Substitutions in a minibinder against a Pseudomonadota RNA-binding protein

The target was an RNA-binding protein from Pseudomonadota.

Target sequence: MRERKCIVSGEVMPEDRLIRFVVSPEGEVVPDVAATLPGRGIWVSATRDALTTASKRNLFAKAAKGQVKVASDIAEKVEVQLVARMQADLGMARRSGQIVTGFDSVQREIQSSAPPALIVEASDGSADGKRKLFGAGHARGLKIETIECLTSAEISVAVGRENVIHAALKSGRLQERLSFDAKRLSGFRTHPASSHERDE

Starting binder sequence: MTKEERKEIWKKALEVAKEVGKKPPTEEDIKIYEEAREIIKKSKLSGEKIILKALMKYPVRTAAYWSIAYSDLLVEKFEKEKKQ

Co-folded model of the target and the binder:
Amino acid sequence: MRERKCIVSGEVMPEDRLIRFVVSPEGEVVPDVAATLPGRGIWVSATRDALTTASKRNLFAKAAKGQVKVASDIAEKVEVQLVARMQADLGMARRSGQIVTGFDSVQREIQSSAPPALIVEASDGSADGKRKLFGAGHARGLKIETIECLTSAEISVAVGRENVIHAALKSGRLQERLSFDAKRLSGFRTHPASSHERDE
Amino acid sequence: MTKEERKEIWKKALEVAKEVGKKPPTEEDIKIYEEAREIIKKSKLSGEKIILKALMKYPVRTAAYWSIAYSDLLVEKFEKEKKQ
């Protein structure tokens, strides 16, 4: 498992829990969620709080061994990059026939001889539809990974359709990339499951 | 690498990152992605060197799908190692 040290926690963590940053020639700290920019990587836990801490405590400058510029909206920039990347993944899945969209299509896929490996639920969709699809999988003894970090608008744009609330993907490299990105995006967005930890 | 060459590579890399945006891929984009994926898998060069060459050689949209292909292969390696 590829692991890196987070400059905020000092903890060694899997890459699906980290964001890479690189310092530009002009000294700006630039998010690199795809890990493709040239240069030495600086790794931070994939949460808004970790980025806030890194900025407030000048940890990017320490890691870079010199002065750097950190945009006040760096967490928003990461969020935008992760959304764009996930939208590319969804669009590619649609073009290659690896995704079904819509409640009925997803339900049929769950009930088929080859159930989906991943369910995508719009974060702004109704709880009723989510519960029904979960129930369909549960009735078959299935534990299907579900990601809920994207809005209906974000999913819909990505797949080139209107009002997409539910989608499902077959097992494969695009599904794995979506799961990877969703783990990281979750640290920048409010999620219904995370609210349970606050005791109301 | 010169300071000016580094700046040009960085400028191109940032344009490439923005190109992945909210626009759905075309059929030609998928062909580029699949070809890039196979070339990267078979190459003896490091993935970083391959991406630098793609940034220097190709138009922004083409280089974007090379970057996506490389990033996907990194995730595949991560997932394979996670299962071991």

All structures and binding effects reported here were predicted by computation, and none was measured in a laboratory.

The first candidate changed the binder's arginine 37 to phenylalanine, glutamate 48 to phenylalanine and phenylalanine 78 to arginine. Arg37, in helix 2, had rested against target Arg173, and Glu48, in helix 3, had grazed target Pro38 and Gly39. Phe78, in helix 4, had packed against target Met1, Pro14, Glu15, Asp16 and Phe180. Predicted engagement with the target faded sharply, and no reliable complex emerged. Losing the broad aromatic contact at 78 may have contributed.

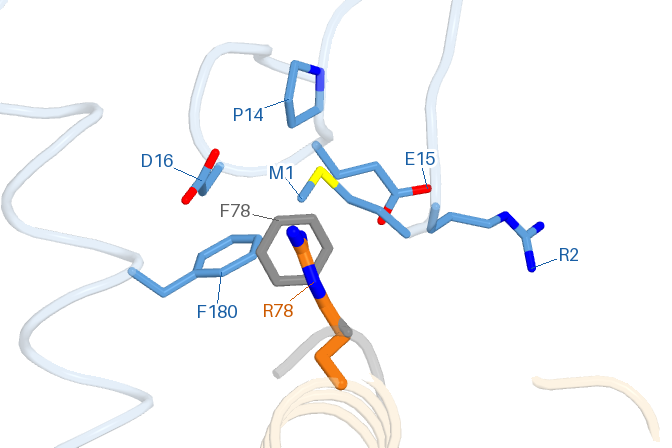
Phenylalanine 78 to arginine, overlaid on the template's pose near target Pro14 and Phe180, with the old side chain gray, the new one orange and target residues blue. Dashes in these pictures mark polar contacts in a single prediction; a bond that most other predictions lack is treated as absent in the text.

The second candidate changed serine 67 to threonine and aspartate 72 to glutamate, both in helix 4. Ser67 had skimmed target Thr36, while Asp72 had formed a salt bridge with target Arg177 but lay near the like-charged target Asp89. This candidate was probably a stronger binder and became the template. Thr67 packed against Thr36, and Glu72 touched target Arg173 and Arg177, pairing with the former. The added methyl group and the longer acid's escape from Asp89 could each have helped.

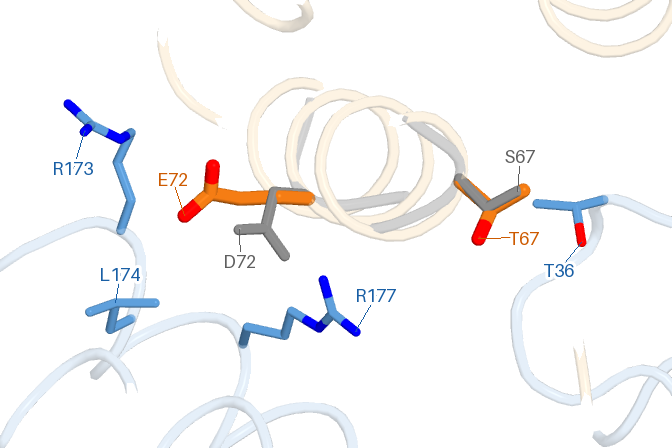
Aspartate 72 to glutamate and serine 67 to threonine, with target Thr36, Arg173 and Arg177.

The third candidate changed tyrosine 70 to tryptophan, glutamate 79 to serine and glutamate 81 to asparagine, all in helix 4. Tyr70 had brushed target Ala35 and Thr36, Glu79 had touched target Glu176, and Glu81 had hydrogen-bonded to the backbone of target Arg2. It was predicted to bind far worse. Without a dependable pose, the effects of added bulk and shortened polar side chains could not be separated.

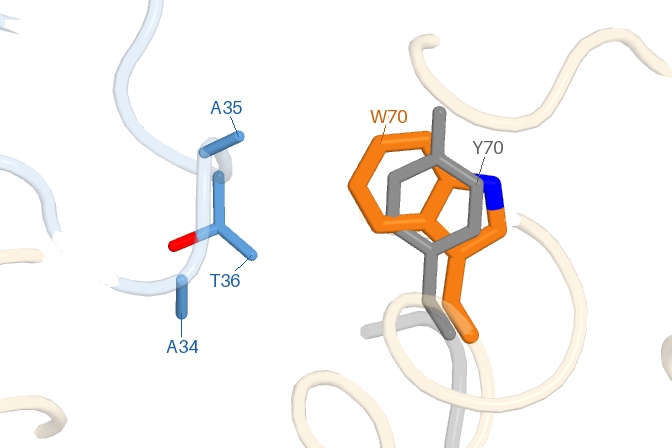
Tyrosine 70 to tryptophan, beside target Ala35 and Thr36.

The fourth candidate changed glycine 21 to alanine, isoleucine 68 to lysine and phenylalanine 78 to tyrosine. Gly21, in a loop, had barely reached target Ala84 and Ala88. Ile68, in helix 4, had packed against target Met92 and made a backbone hydrogen bond to target Arg177, while Phe78 held its broad contact. The prediction was a much worse binder, with no settled placement. Lysine may have been repelled by Arg177.

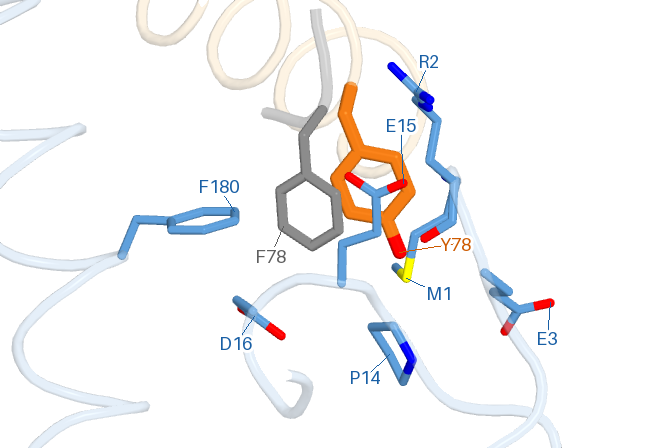
Phenylalanine 78 to tyrosine, overlaid on the template's pose near target Pro14, Asp16 and Phe180.

The fifth candidate changed arginine 37 to aspartate, glutamate 79 to histidine and glutamate 81 to valine. The old residues had contacted target Arg173, Glu176 and Arg2, respectively. Set against the template, it was a far weaker binder in the model and could not be positioned reliably. Offering Arg173 an opposite charge was not enough in this combination, and valine could not supply the side-chain hydrogen bond at 81.

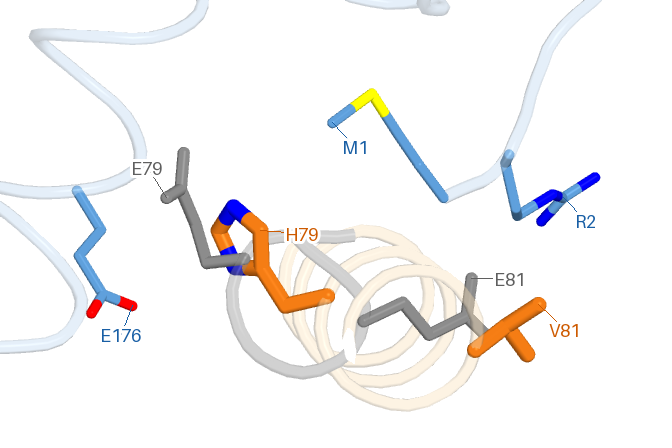
Glutamate 79 to histidine and glutamate 81 to valine, overlaid on the template's pose near target Arg2 and Glu176.

The sixth candidate changed glutamate 72 to aspartate and lysine 82 to methionine. Glu72 had lain against target Arg173 and Arg177, and Lys82, in helix 4, had touched target Met1 near target Lys183. Binding was expected to decrease greatly, and no credible complex formed. Asp72 had been compatible with the starting interface, so its shorter reach seemed an incomplete explanation.

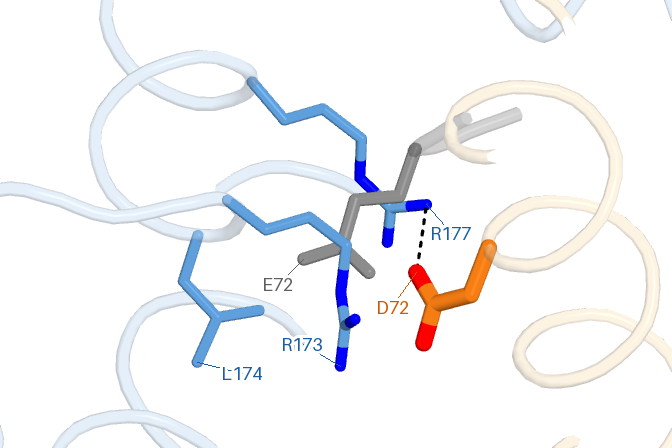
Glutamate 72 to aspartate, with target Arg173 and Arg177.

The seventh candidate changed glycine 21 to serine and arginine 37 to lysine. Gly21 had sat at the edge of target Ala84 and Ala88, and Arg37 against target Arg173. Engagement likely fell steeply, leaving the pose uncertain. The loop may have needed glycine's flexibility, or lysine may have packed less well than arginine's flat guanidinium group.

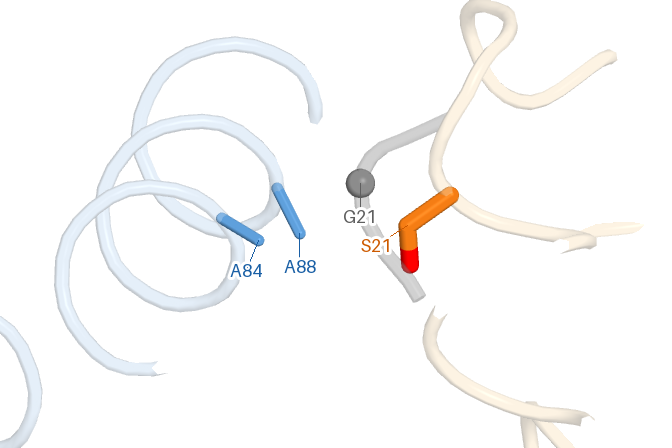
Glycine 21 to serine, overlaid on the template's pose near target Ala84 and Ala88.

The eighth candidate changed isoleucine 30 to lysine, glutamate 48 to lysine and glutamate 81 to valine. Ile30, in helix 2, had packed against target Met92 and Arg95, Glu48 had grazed target Gly39, and Glu81 had bonded to target Arg2. It was probably a much weaker binder, with no trustworthy pose. One plausible cause was replacing a hydrophobic contact with a positive charge beside Arg95.

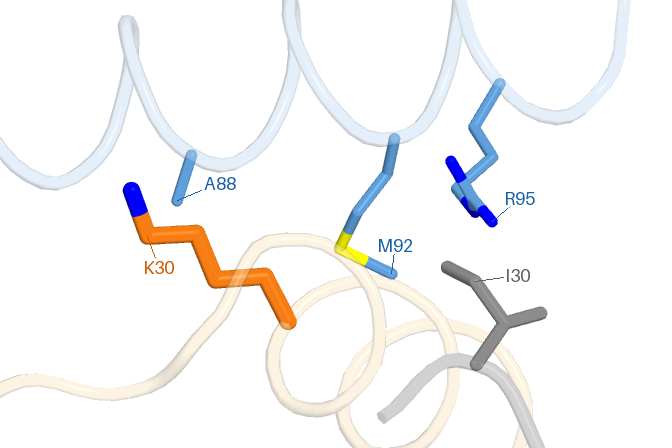
Isoleucine 30 to lysine, overlaid on the template's pose near target Met92 and Arg95.

The ninth candidate changed isoleucine 30 to valine, isoleucine 68 to aspartate and glutamate 79 to histidine. Both isoleucines had packed against target Met92, Ile30 also meeting target Arg95, and Glu79 had touched target Glu176. It was predicted to bind better and became the template. Val30 retained both contacts, Asp68 traded Met92 for a salt bridge with target Arg177, and His79 reached target Phe180 as well as Glu176. Binder Lys82 also paired with target Asp16, although some packing by helices 1 and 3 was lost. Better charge matching probably helped, but no substitution was tested alone. His79 had also appeared in the fifth candidate, so it did not guarantee a gain.

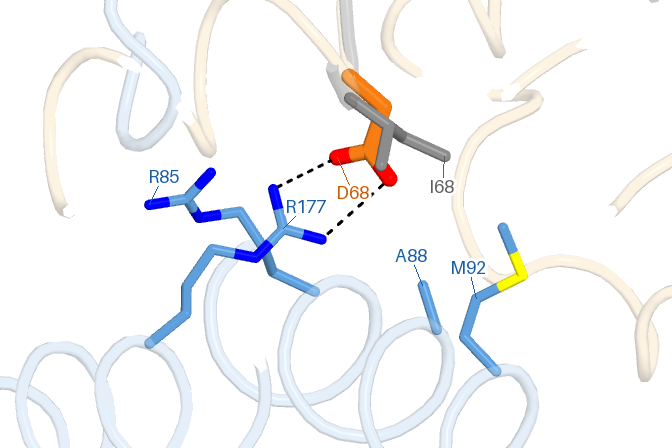
Isoleucine 68 to aspartate, with target Arg85, Met92 and Arg177.

The tenth candidate changed proline 25 to lysine and glutamate 72 to tryptophan. The binder's loop residue Pro25 had packed against target Gly91 and Met92, its backbone hydrogen-bonding to target Arg95. Glu72 had touched target Arg173 and Arg177. The computed result was a far worse binder, and the template was kept. Lys25 made no stable contact, while Trp72 still touched both arginines. The binder shifted, gaining salt bridges through Glu48 but losing those of Glu34 and Asp68, which suggested that the original pairings mattered more.

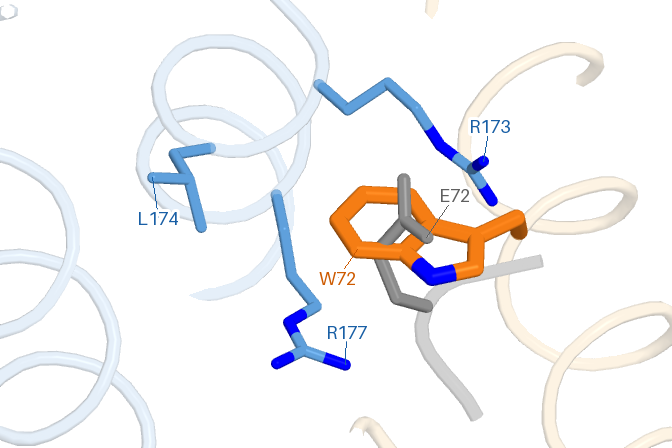
Glutamate 72 to tryptophan, with target Arg173 and Arg177.

The eleventh candidate changed glutamate 27 to arginine, arginine 37 to asparagine and lysine 82 to aspartate. Glu27, in helix 2, had brushed target Arg95, Arg37 had packed against target Arg173, and Lys82 had paired with target Asp16. Relative to the template, its predicted binding was much weaker. Arg27 brought a like charge near Arg95, Asn37 made no lasting contact, and Asp82 only grazed target Arg2. Binder Glu34 also lost its bridge to Arg173, so poorer electrostatics were a likely cause.

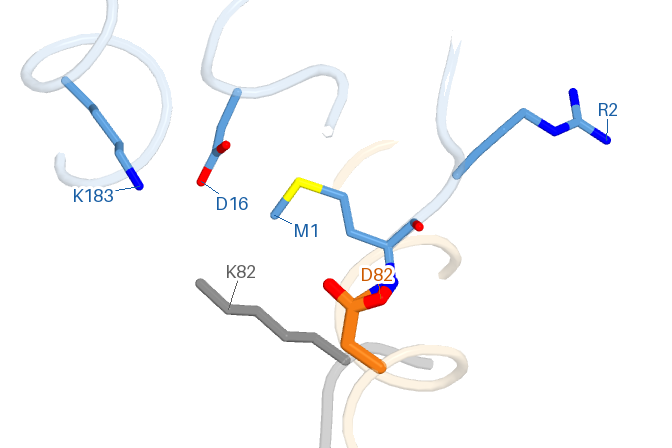
Lysine 82 to aspartate, with target Arg2, Asp16 and Lys183.

The twelfth candidate changed leucine 45 to alanine and phenylalanine 78 to arginine. Leu45, in a loop, had made no consistent target contact, whereas Phe78 had packed against target Arg2, Pro14, Glu15, Asp16 and Phe180. Binding was expected to decrease relative to the template. Ala45 stayed clear of the target, and Arg78 touched only target Met1 and Phe180. The patch seemed to prefer an aromatic ring despite its acidic residues, although an effect of Ala45 on the fold remained possible.

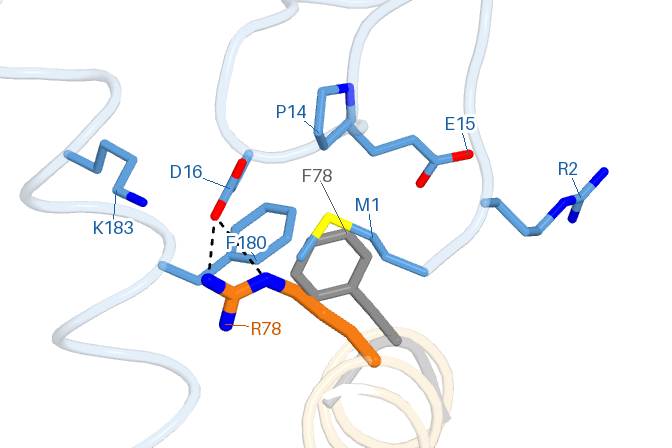
Phenylalanine 78 to arginine, with target Met1, Pro14, Asp16 and Phe180.

The thirteenth candidate changed tryptophan 10 to leucine and serine 71 to tyrosine. Trp10, in helix 1, had packed against target Val22, Val23, Ser24, Pro25, Val30, Leu37 and Pro38. Ser71, in helix 4, had hydrogen-bonded to target Arg85 and the backbone of target Ala34. Modelled engagement faded markedly, with no reliable pose. Leucine probably underfilled the hydrophobic site, and tyrosine may have crowded the polar one.

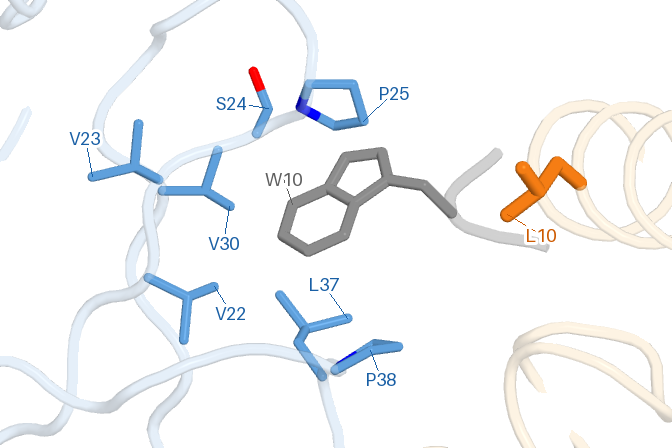
Tryptophan 10 to leucine, overlaid on the template's pose near target Val22, Pro25, Val30 and Leu37.

The fourteenth candidate changed valine 30 to isoleucine, valine 75 to leucine and histidine 79 to glutamate. Val30 had contacted target Met92 and Arg95. Val75, in helix 4, had met target Arg177 and Phe180, and His79 target Glu176 and Phe180. It was probably a far weaker binder than the template. Ile30 touched only Arg95, Leu75 kept its partners, and Glu79 scarcely reached Glu176. Binder Ser71 lost its hold on target Ala34. Because earlier templates had tolerated Ile30 and Glu79, the larger leucine may have displaced helix 4, though this was not isolated.

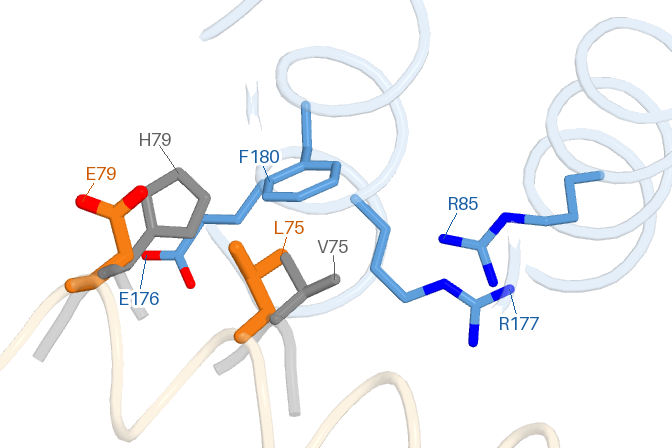
Valine 75 to leucine and histidine 79 to glutamate, with target Glu176, Arg177 and Phe180.

The fifteenth candidate changed valine 30 to isoleucine, serine 71 to alanine and glutamate 72 to aspartate. Val30 had touched target Met92 and Arg95, Ser71 had bonded to target Ala34 and Arg85, and Glu72 had lain against target Arg173 and Arg177. It was predicted to bind much worse and found no dependable placement. Ile30 and Asp72 had both occurred in the starting binder, casting suspicion on the loss of the serine hydroxyl.

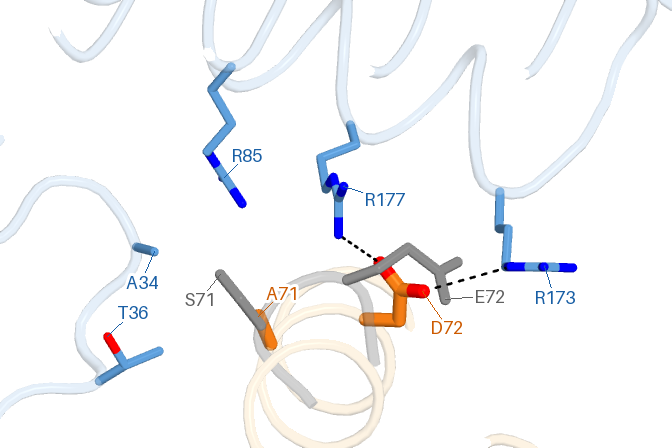
Glutamate 72 to aspartate and serine 71 to alanine, with target Ala34, Arg85, Arg173 and Arg177.

The ninth candidate was the best overall, carrying Val30, Thr67, Asp68, Glu72 and His79. It was predicted to bind far better than the starting design, with a confidently modelled interface.

Final binder sequence: MTKEERKEIWKKALEVAKEVGKKPPTEEDVKIYEEAREIIKKSKLSGEKIILKALMKYPVRTAAYWTDAYSELLVEKFHKEKKQ

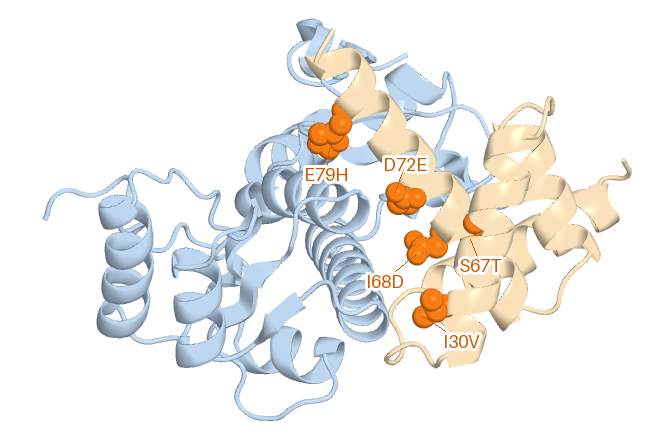
The final complex, with the target pale blue, the binder pale orange and side chains that differ from the start as orange spheres.

Although substitutions were always tested in groups, the predictions favored large aromatic anchors on the binder: Trp10 against the hydrophobic patch around target Val22 and Leu37, and Phe78 against target Pro14 and Phe180. They favored compact nonpolar residues at binder positions 25, 30 and 75, threonine at 67 against target Thr36, and a small hydroxyl at 71 between target Ala34 and Arg85. Acids at binder positions 34, 68 and 72 suited target Arg173 and Arg177, while His79 suited target Glu176 and Phe180, and Lys82 suited target Asp16. The predictions argued against new positive charges near target Arg95 or Arg177, added bulk at binder positions 71, 72 and 75, and giving up either aromatic anchor. Every candidate that replaced binder Gly21, Arg37 or Glu81 also fared far worse, even though Arg37 faced a like charge.